# Substitutions in an antibody Fv against a putative prophage transcriptional regulator

The target was a putative prophage transcriptional regulator from Pseudomonadota, and the sequence used may represent a single domain. Its site spanned several helices and adjoining loops, with charged side chains lying beside a hydrophobic patch.

Target: MQKSTGMRLKEERERLKLSQEAFGNIGGVKKLAQHKYEKDERAPDSNYLAALSLAGVDILYVLTGRRSPPPGEVFAESEEEKKLLENYRAIDSAARLNIQAVGDAFAKSQSALKVCKKIG

Starting Fv: VH: QVQLVQSGAEVKKPGASVKVSCKASGYNFLAGMLNWMRQAPGQGLEWMGWILPVDGYTTYADKFQGRVTFTLDTSISTAYMELSRLRSDDTAVYYCARRPLTRPTPLYYWGQGTLVTVSS VL: DVVMTQSPLSLPVTLGQPASISCRSSQSLLDRFGNNDLHWYLQKPGQSPQLLIYLASNRASGVPDRFSGSGSGTDFTLKISRVEAEDVGVYYCMQDVQYPITFGQGTKLEIK

Predicted complex (target, then binder):
């Protein structure tokens, strides 16, 4: 079943272990408005979404259903890792497969390191 | 890398207050929440509550409601826990701890602990 | 509040032998996503708690594969396949399915 925007918003709130009151407060709204957003009864504005992004909510996932590059598997923890991800996202699908294959080969030879993974 | 560095040990008399600091580095201080725990000598861990640095929203465990206050100085990425009307059974090591913002990992980053001794 | 009960509370183990620690909760730790919000920590002498296992069975980064977790609902187990000297300390289970976050009483593992 395809999740709604409100369902994904609730999922992110619960992943962060926040109540509706605490979560809504980040976005400048009270518990009732937050409840309505989660039920798809009202759409949040861009200021609300921007504030939530600062607190660690995956707004891309909330809006589109696509997670940002799977951060739970690999984090871009440095500027060099961020640059690698930016370059990867800027190339076509054939080139991405080549980069994945190279990354896999080096990771296997060095036993343990995981590099940027496929982006869907 | 992510670090939580706490203030040094304190000795207090009953009835006084103590303020423990927790300085964060290596991540965006405004993102996520910061938890406080304590551990009496030879005892287990007890959760005291959390604060959201993004907006200062707090949640206190019922046991500490009315005696504990969490505050922030976001300009130096520092959180504070103040416990008032100290009693001898408040003698404990106090910890700040943080969960990662990515996939559902619980409290992973812990401060080194601050021993607070309450004695006559 | 969710009560977390560990057994045994004291666990003397011969070096190189397996060890097993039980944690039981007063209510289900299964969340709406199908995860068991049960986590294991090791507190070595003089140190802060270190995460070992999260969501019942996932090893935290850098944790040796001799540590494993299992269980569901209300009954959980931490196993060490081969105890080493560095494993000495107090083991805690913790739940964060609901507030307040609660910990087990601790299991002190020591080499006999």

All structures and outcomes described here were computed, not measured. Residues are numbered sequentially along each chain, without an antibody numbering scheme.

In the starting model, heavy-chain CDR-H2 lay against target L18, E21, A22, N25 and I26, while CDR-H1 met target A55 and CDR-H3 reached target R15. The light chain faced target K10, E11, E14 and K17. Each substitution was made in the best design so far, called the incumbent, and compared with it.

## Trial 1: heavy-chain W50->V

Heavy-chain W50, in CDR-H2, rested against target L18. For the Fv in complex with the target, W50->V was predicted to be a strongly affinity-reducing change, and the starting design remained the incumbent.

The variant could not be placed reliably on the target, so its contacts were unknown. Valine is hydrophobic but much smaller than tryptophan, and it probably left a gap beside target L18 or withdrew support from the neighboring antibody loops.

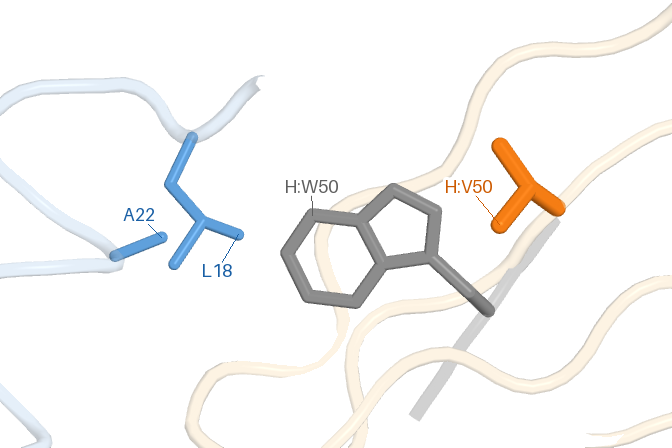
Heavy-chain W50->V is shown near target L18 and A22, with the old side chain gray, the new one orange and target residues blue. In every panel, a dashed line is a polar contact in that particular model; some don't hold up in repeat predictions, and the text doesn't count them.

## Trial 2: heavy-chain L52->F

In the same loop, heavy-chain L52 touched target L18 and I26. The prediction was that, should L52->F be made, recognition of the target would deteriorate sharply. Leucine was retained.

Again, no dependable model of the complex emerged. Phenylalanine preserves hydrophobicity but replaces a branched side chain with a larger, flat ring, which may not have fitted against these two aliphatic residues.

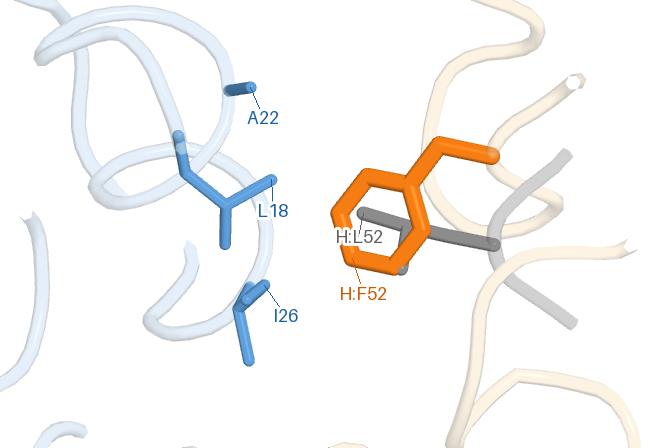
Heavy-chain L52->F is shown with target L18, A22 and I26.

## Trial 3: heavy-chain D55->H

Heavy-chain D55, also in CDR-H2, formed a hydrogen bond with target N25. The D55->H variant was expected to bind the target far less tightly than the incumbent and was discarded.

Its position on the target was too uncertain to interpret. A short carboxylate readily accepts a hydrogen bond from an asparagine amide, and the bulkier, mostly neutral histidine may have disturbed that geometry or the turn of the loop.

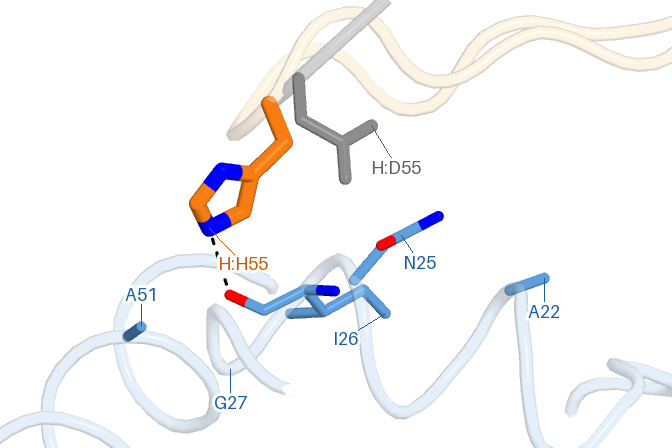
Heavy-chain D55->H is shown among target residues including A22, N25 and I26.

## Trial 4: light-chain F33->L

Light-chain F33, in CDR-L1, lay across target E11 and E14 on one face of a helix. Modeling suggested that, upon F33->L, the Fv gained affinity for the target, and this variant became the incumbent.

Leucine kept the contact with target E11 but not with E14, and light-chain R32 ceased to rest against target K10. These losses did not explain the gain. Possibly a smaller aliphatic group suited the acidic surface better than an aromatic ring with electron-rich faces.

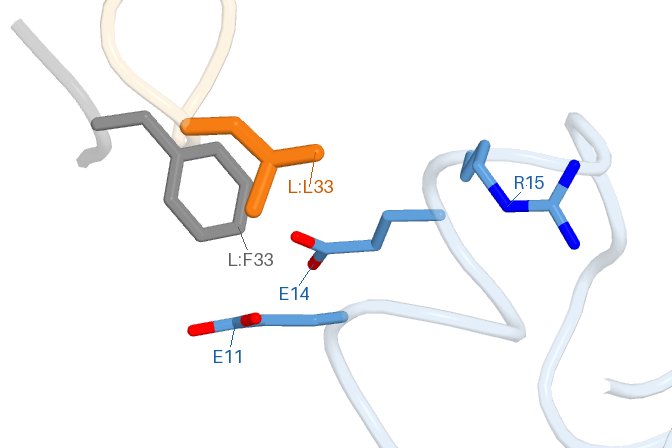
Light-chain F33->L is shown beside target E11, E14 and R15.

## Trial 5: heavy-chain L101->M

Heavy-chain L101, in CDR-H3, touched target G56 and used its backbone to hydrogen-bond with target R15. All told, the L101->M variant was predicted to bind more strongly, and the substitution was carried forward with light-chain F33->L.

Methionine preserved both interactions and also reached target L16. The Fv shifted, bringing light-chain L33 against target E14 and R15 while breaking a backbone hydrogen bond between heavy-chain G32 and target A55. The longer, flexible side chain plausibly found hydrophobic surface beyond the reach of leucine, although the repositioning may also have contributed.

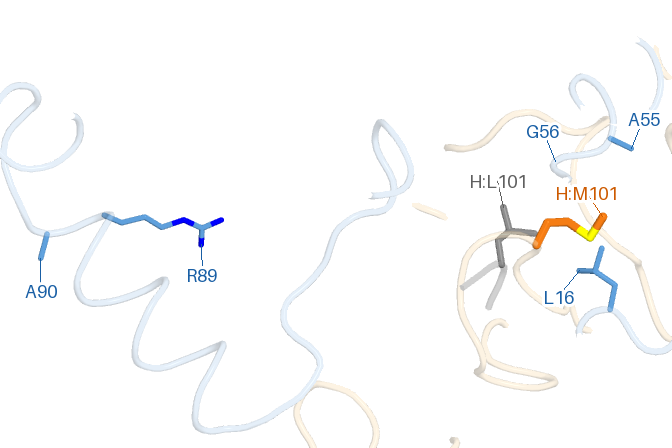
Heavy-chain L101->M is shown among target residues including L16, A55 and G56.

## Trial 6: heavy-chain R103->F

At this stage, heavy-chain R103 in CDR-H3 leaned on target F75. In the calculation, R103->F disfavored binding, so arginine stayed.

Phenylalanine also met target F75, but the Fv moved and light-chain L33 lost touch with target E14. Pairing two aromatic rings apparently did not compensate for that movement or for removing a charged, hydrogen-bonding group.

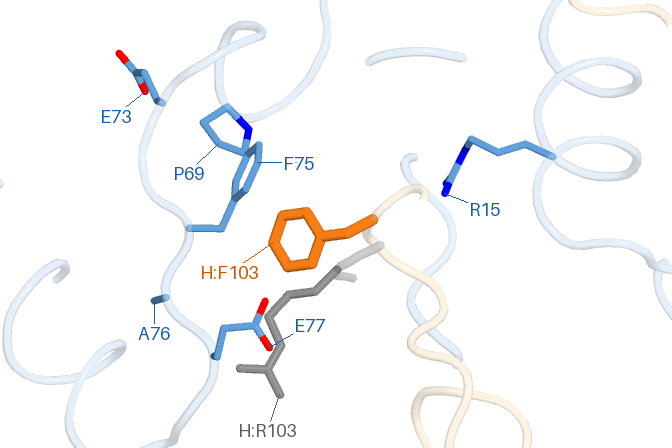
Heavy-chain R103->F is shown among target residues including R15, E73, F75 and E77.

## Trial 7: heavy-chain P104->A

The next CDR-H3 residue, heavy-chain P104, had no consistent contact with the target. P104->A was computed to be a roughly affinity-neutral change and was not adopted.

Alanine grazed target R15, and, as the Fv shifted, the backbone of heavy-chain R103 gained a hydrogen bond to the same residue. Replacing proline frees the backbone, so greater loop flexibility may have offset the added bond.

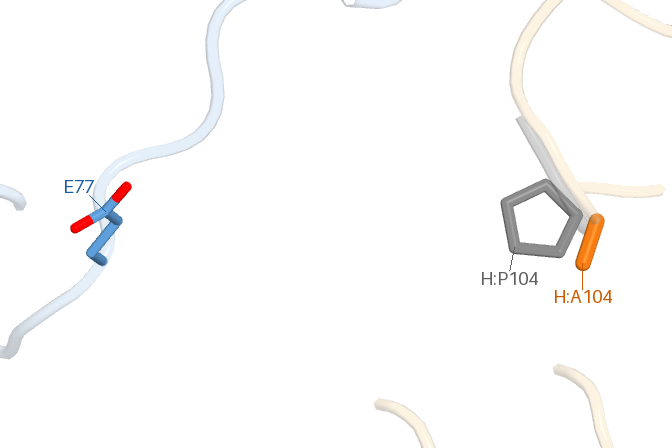
Heavy-chain P104->A is shown with target E77.

## Trial 8: heavy-chain A31->Q

Heavy-chain A31, in CDR-H1, made only glancing contact with target L54, A55 and G56. Should A31->Q be made, the model indicated, recognition of the target would improve. The variant became the incumbent, with both earlier substitutions retained.

Glutamine formed a hydrogen bond to the backbone of target L54 and settled against A55 and G56. The Fv shifted as well, and heavy-chain T102 met target P71. Carbonyl groups at the end of a helix often lack partners, and glutamine probably supplied the reach and the donor group that alanine lacked.

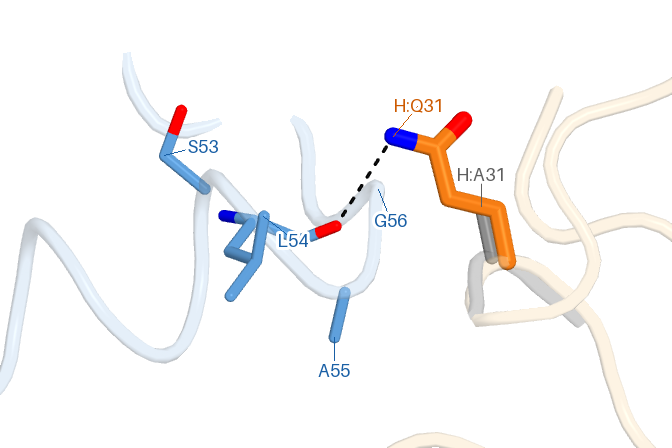
Heavy-chain A31->Q is shown beside target S53, L54, A55 and G56.

## Trial 9: heavy-chain Y57->H

Heavy-chain Y57, in CDR-H2, covered target E21, A22 and N25 and formed a hydrogen bond with E21. The Y57->H variant was expected to bind less tightly than the incumbent and was set aside.

Histidine retained only the contact with target A22. Although aromatic and polar, its smaller ring seemed unable to span the helix face and reach the glutamate.

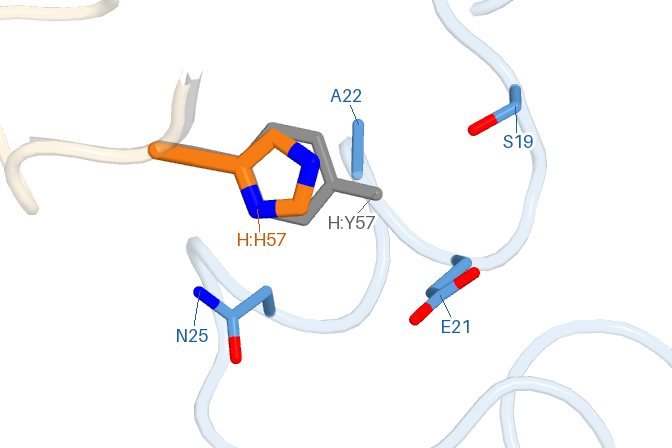
Heavy-chain Y57->H is shown with target S19, E21, A22 and N25.

## Trial 10: heavy-chain L30->Y

Heavy-chain L30, in CDR-H1, sat against target L54. Modeling suggested that, upon L30->Y, the Fv retained about the same affinity, and the incumbent was unchanged.

Tyrosine only brushed target L54 and A55. The looser contact carried no evident cost, which suggested a tolerant position at the edge of the interface.

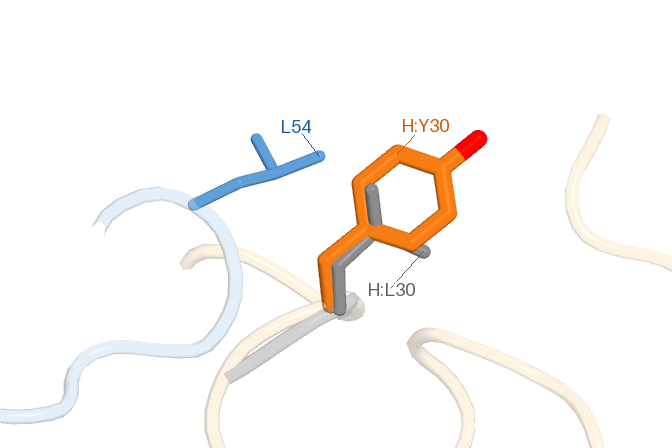
Heavy-chain L30->Y is shown beside target L54.

## Trial 11: heavy-chain Q31->R

The newly introduced heavy-chain Q31 bonded to the backbone of target L54 and lay against A55 and G56. All told, the Q31->R variant was predicted to bind much as the incumbent did, so glutamine was kept.

Arginine reproduced these contacts and added a hydrogen bond to the backbone of target S53. Either long donor side chain apparently sufficed, and the cost of ordering and desolvating arginine may have canceled its extra bond.

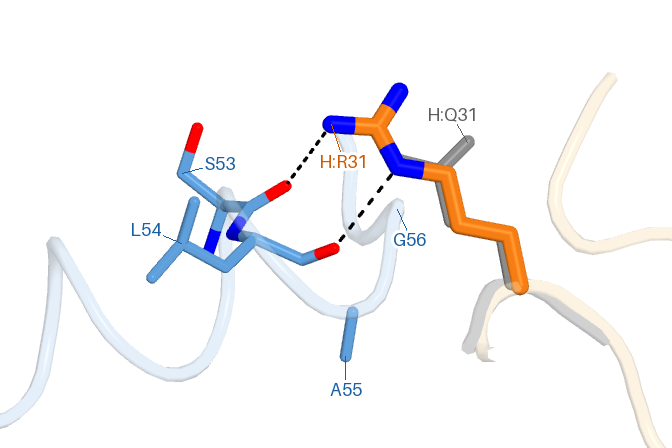
Heavy-chain Q31->R is shown with target S53, L54, A55 and G56.

## Trial 12: heavy-chain Y57->V

This trial returned to heavy-chain Y57, with its hydrogen bond to target E21 and its ring over E21, A22 and N25. Y57->V was calculated to disfavor binding and was not carried forward.

Valine scarcely reached target A22 and N25. Elsewhere, heavy-chain D55 lost a hydrogen bond to the backbone of target I26, and heavy-chain R103 no longer pressed against target D58. The short, nonpolar side chain probably left the helix uncovered and loosened other contacts in consequence.

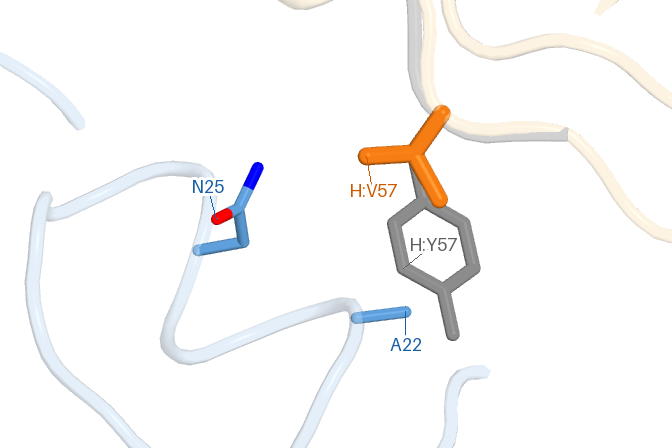
Heavy-chain Y57->V is shown near target A22 and N25, with the previous Fv superimposed on the new pose.

## Trial 13: heavy-chain Y57->K

Lysine next replaced the same heavy-chain tyrosine, which lay over target E21, A22 and N25. In the modeled complex, Y57->K was an affinity-reducing change, and tyrosine again remained.

Despite its complementary charge, lysine formed no salt bridge with target E21 and merely skimmed that residue and N25. The bond from heavy-chain D55 to the backbone of target I26 was also lost. Together, the three replacements suggested that this surface favored a broad ring bearing a polar tip.

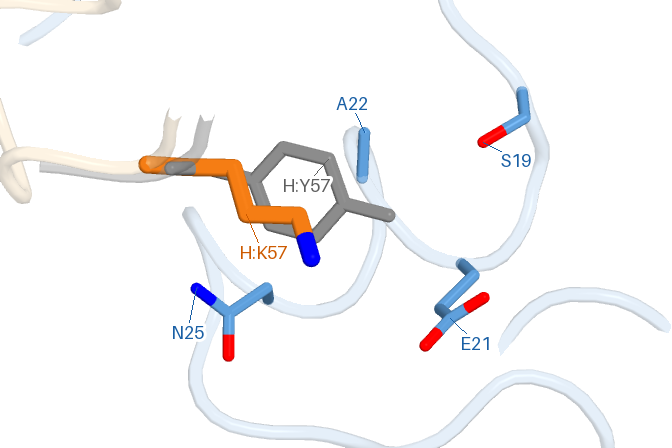
Heavy-chain Y57->K is shown with target S19, E21, A22 and N25.

## Trial 14: light-chain R32->Y

Light-chain R32, in CDR-L1, lay against target E14 and formed a salt bridge with it, but was also near the positive charge of target K10. Should R32->Y be made, recognition was predicted to continue essentially unaltered. The incumbent stood.

Tyrosine spread over target K10, E11 and E14. Light-chain D31 lost its salt bridge with target K17, while heavy-chain T105 gave up its packing against target R15 and moved its hydrogen bond from that residue's backbone to its side chain. Broader contact and relief of repulsion may have balanced the lost salt bridges.

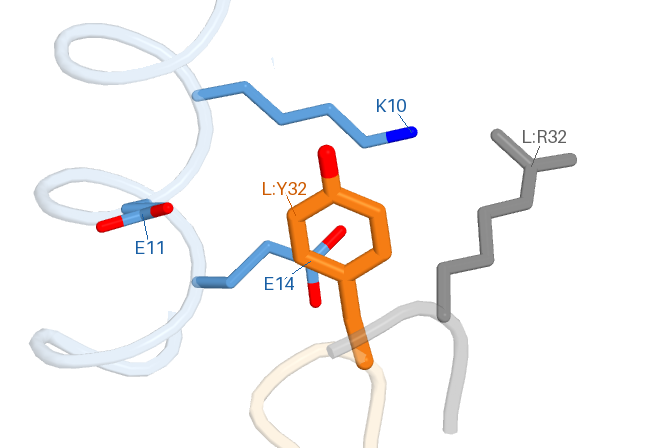
Light-chain R32->Y is shown beside target K10, E11 and E14.

## The design with light-chain F33->L and heavy-chain L101->M and A31->Q

The best design overall was the incumbent established in trial 8. With these three substitutions, it was predicted to bind far better than the starting Fv, and its interface was modeled with confidence.

Final Fv: VH: QVQLVQSGAEVKKPGASVKVSCKASGYNFLQGMLNWMRQAPGQGLEWMGWILPVDGYTTYADKFQGRVTFTLDTSISTAYMELSRLRSDDTAVYYCARRPMTRPTPLYYWGQGTLVTVSS VL: DVVMTQSPLSLPVTLGQPASISCRSSQSLLDRLGNNDLHWYLQKPGQSPQLLIYLASNRASGVPDRFSGSGSGTDFTLKISRVEAEDVGVYYCMQDVQYPITFGQGTKLEIK

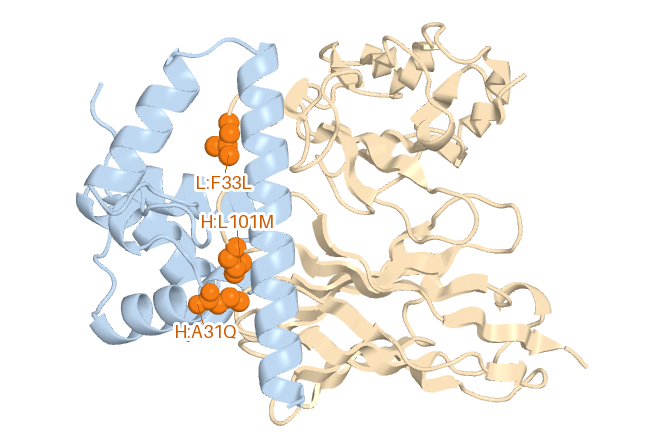
The whole final complex is shown with the target pale blue, the Fv pale orange and the side chains that differ from the start as orange spheres.

## What the predictions favored

Against the target surface from L18 to I26, the predictions favored keeping CDR-H2 as it was. That meant a large aromatic at heavy-chain W50, a branched aliphatic at L52, a short hydrogen-bond acceptor at D55 and a hydroxyl-bearing ring at Y57. The first three appeared most sensitive, although each was tested with only one replacement.

Around this core, they favored a long hydrogen-bond donor, glutamine or arginine, at heavy-chain position 31 to meet the target backbone near L54. Flexible methionine suited heavy-chain position 101 beside target L16, and leucine was preferred to phenylalanine at light-chain position 33. Arginine was favored at heavy-chain position 103, where in the final model it formed salt bridges with target E12 and D58 despite lying near target R15 and R67. Light-chain D31, D37, D96 and Y99 surrounded target K17 with salt bridges and hydrogen bonds, but their importance was not tested.

The changes to avoid, by these predictions, were shrinking heavy-chain W50, placing rings at heavy-chain L52, D55 or R103, and exchanging heavy-chain Y57 for a smaller or flexible side chain. Heavy-chain L30 and P104 and light-chain R32 tolerated the substitutions tried, without any clear gain in predicted affinity.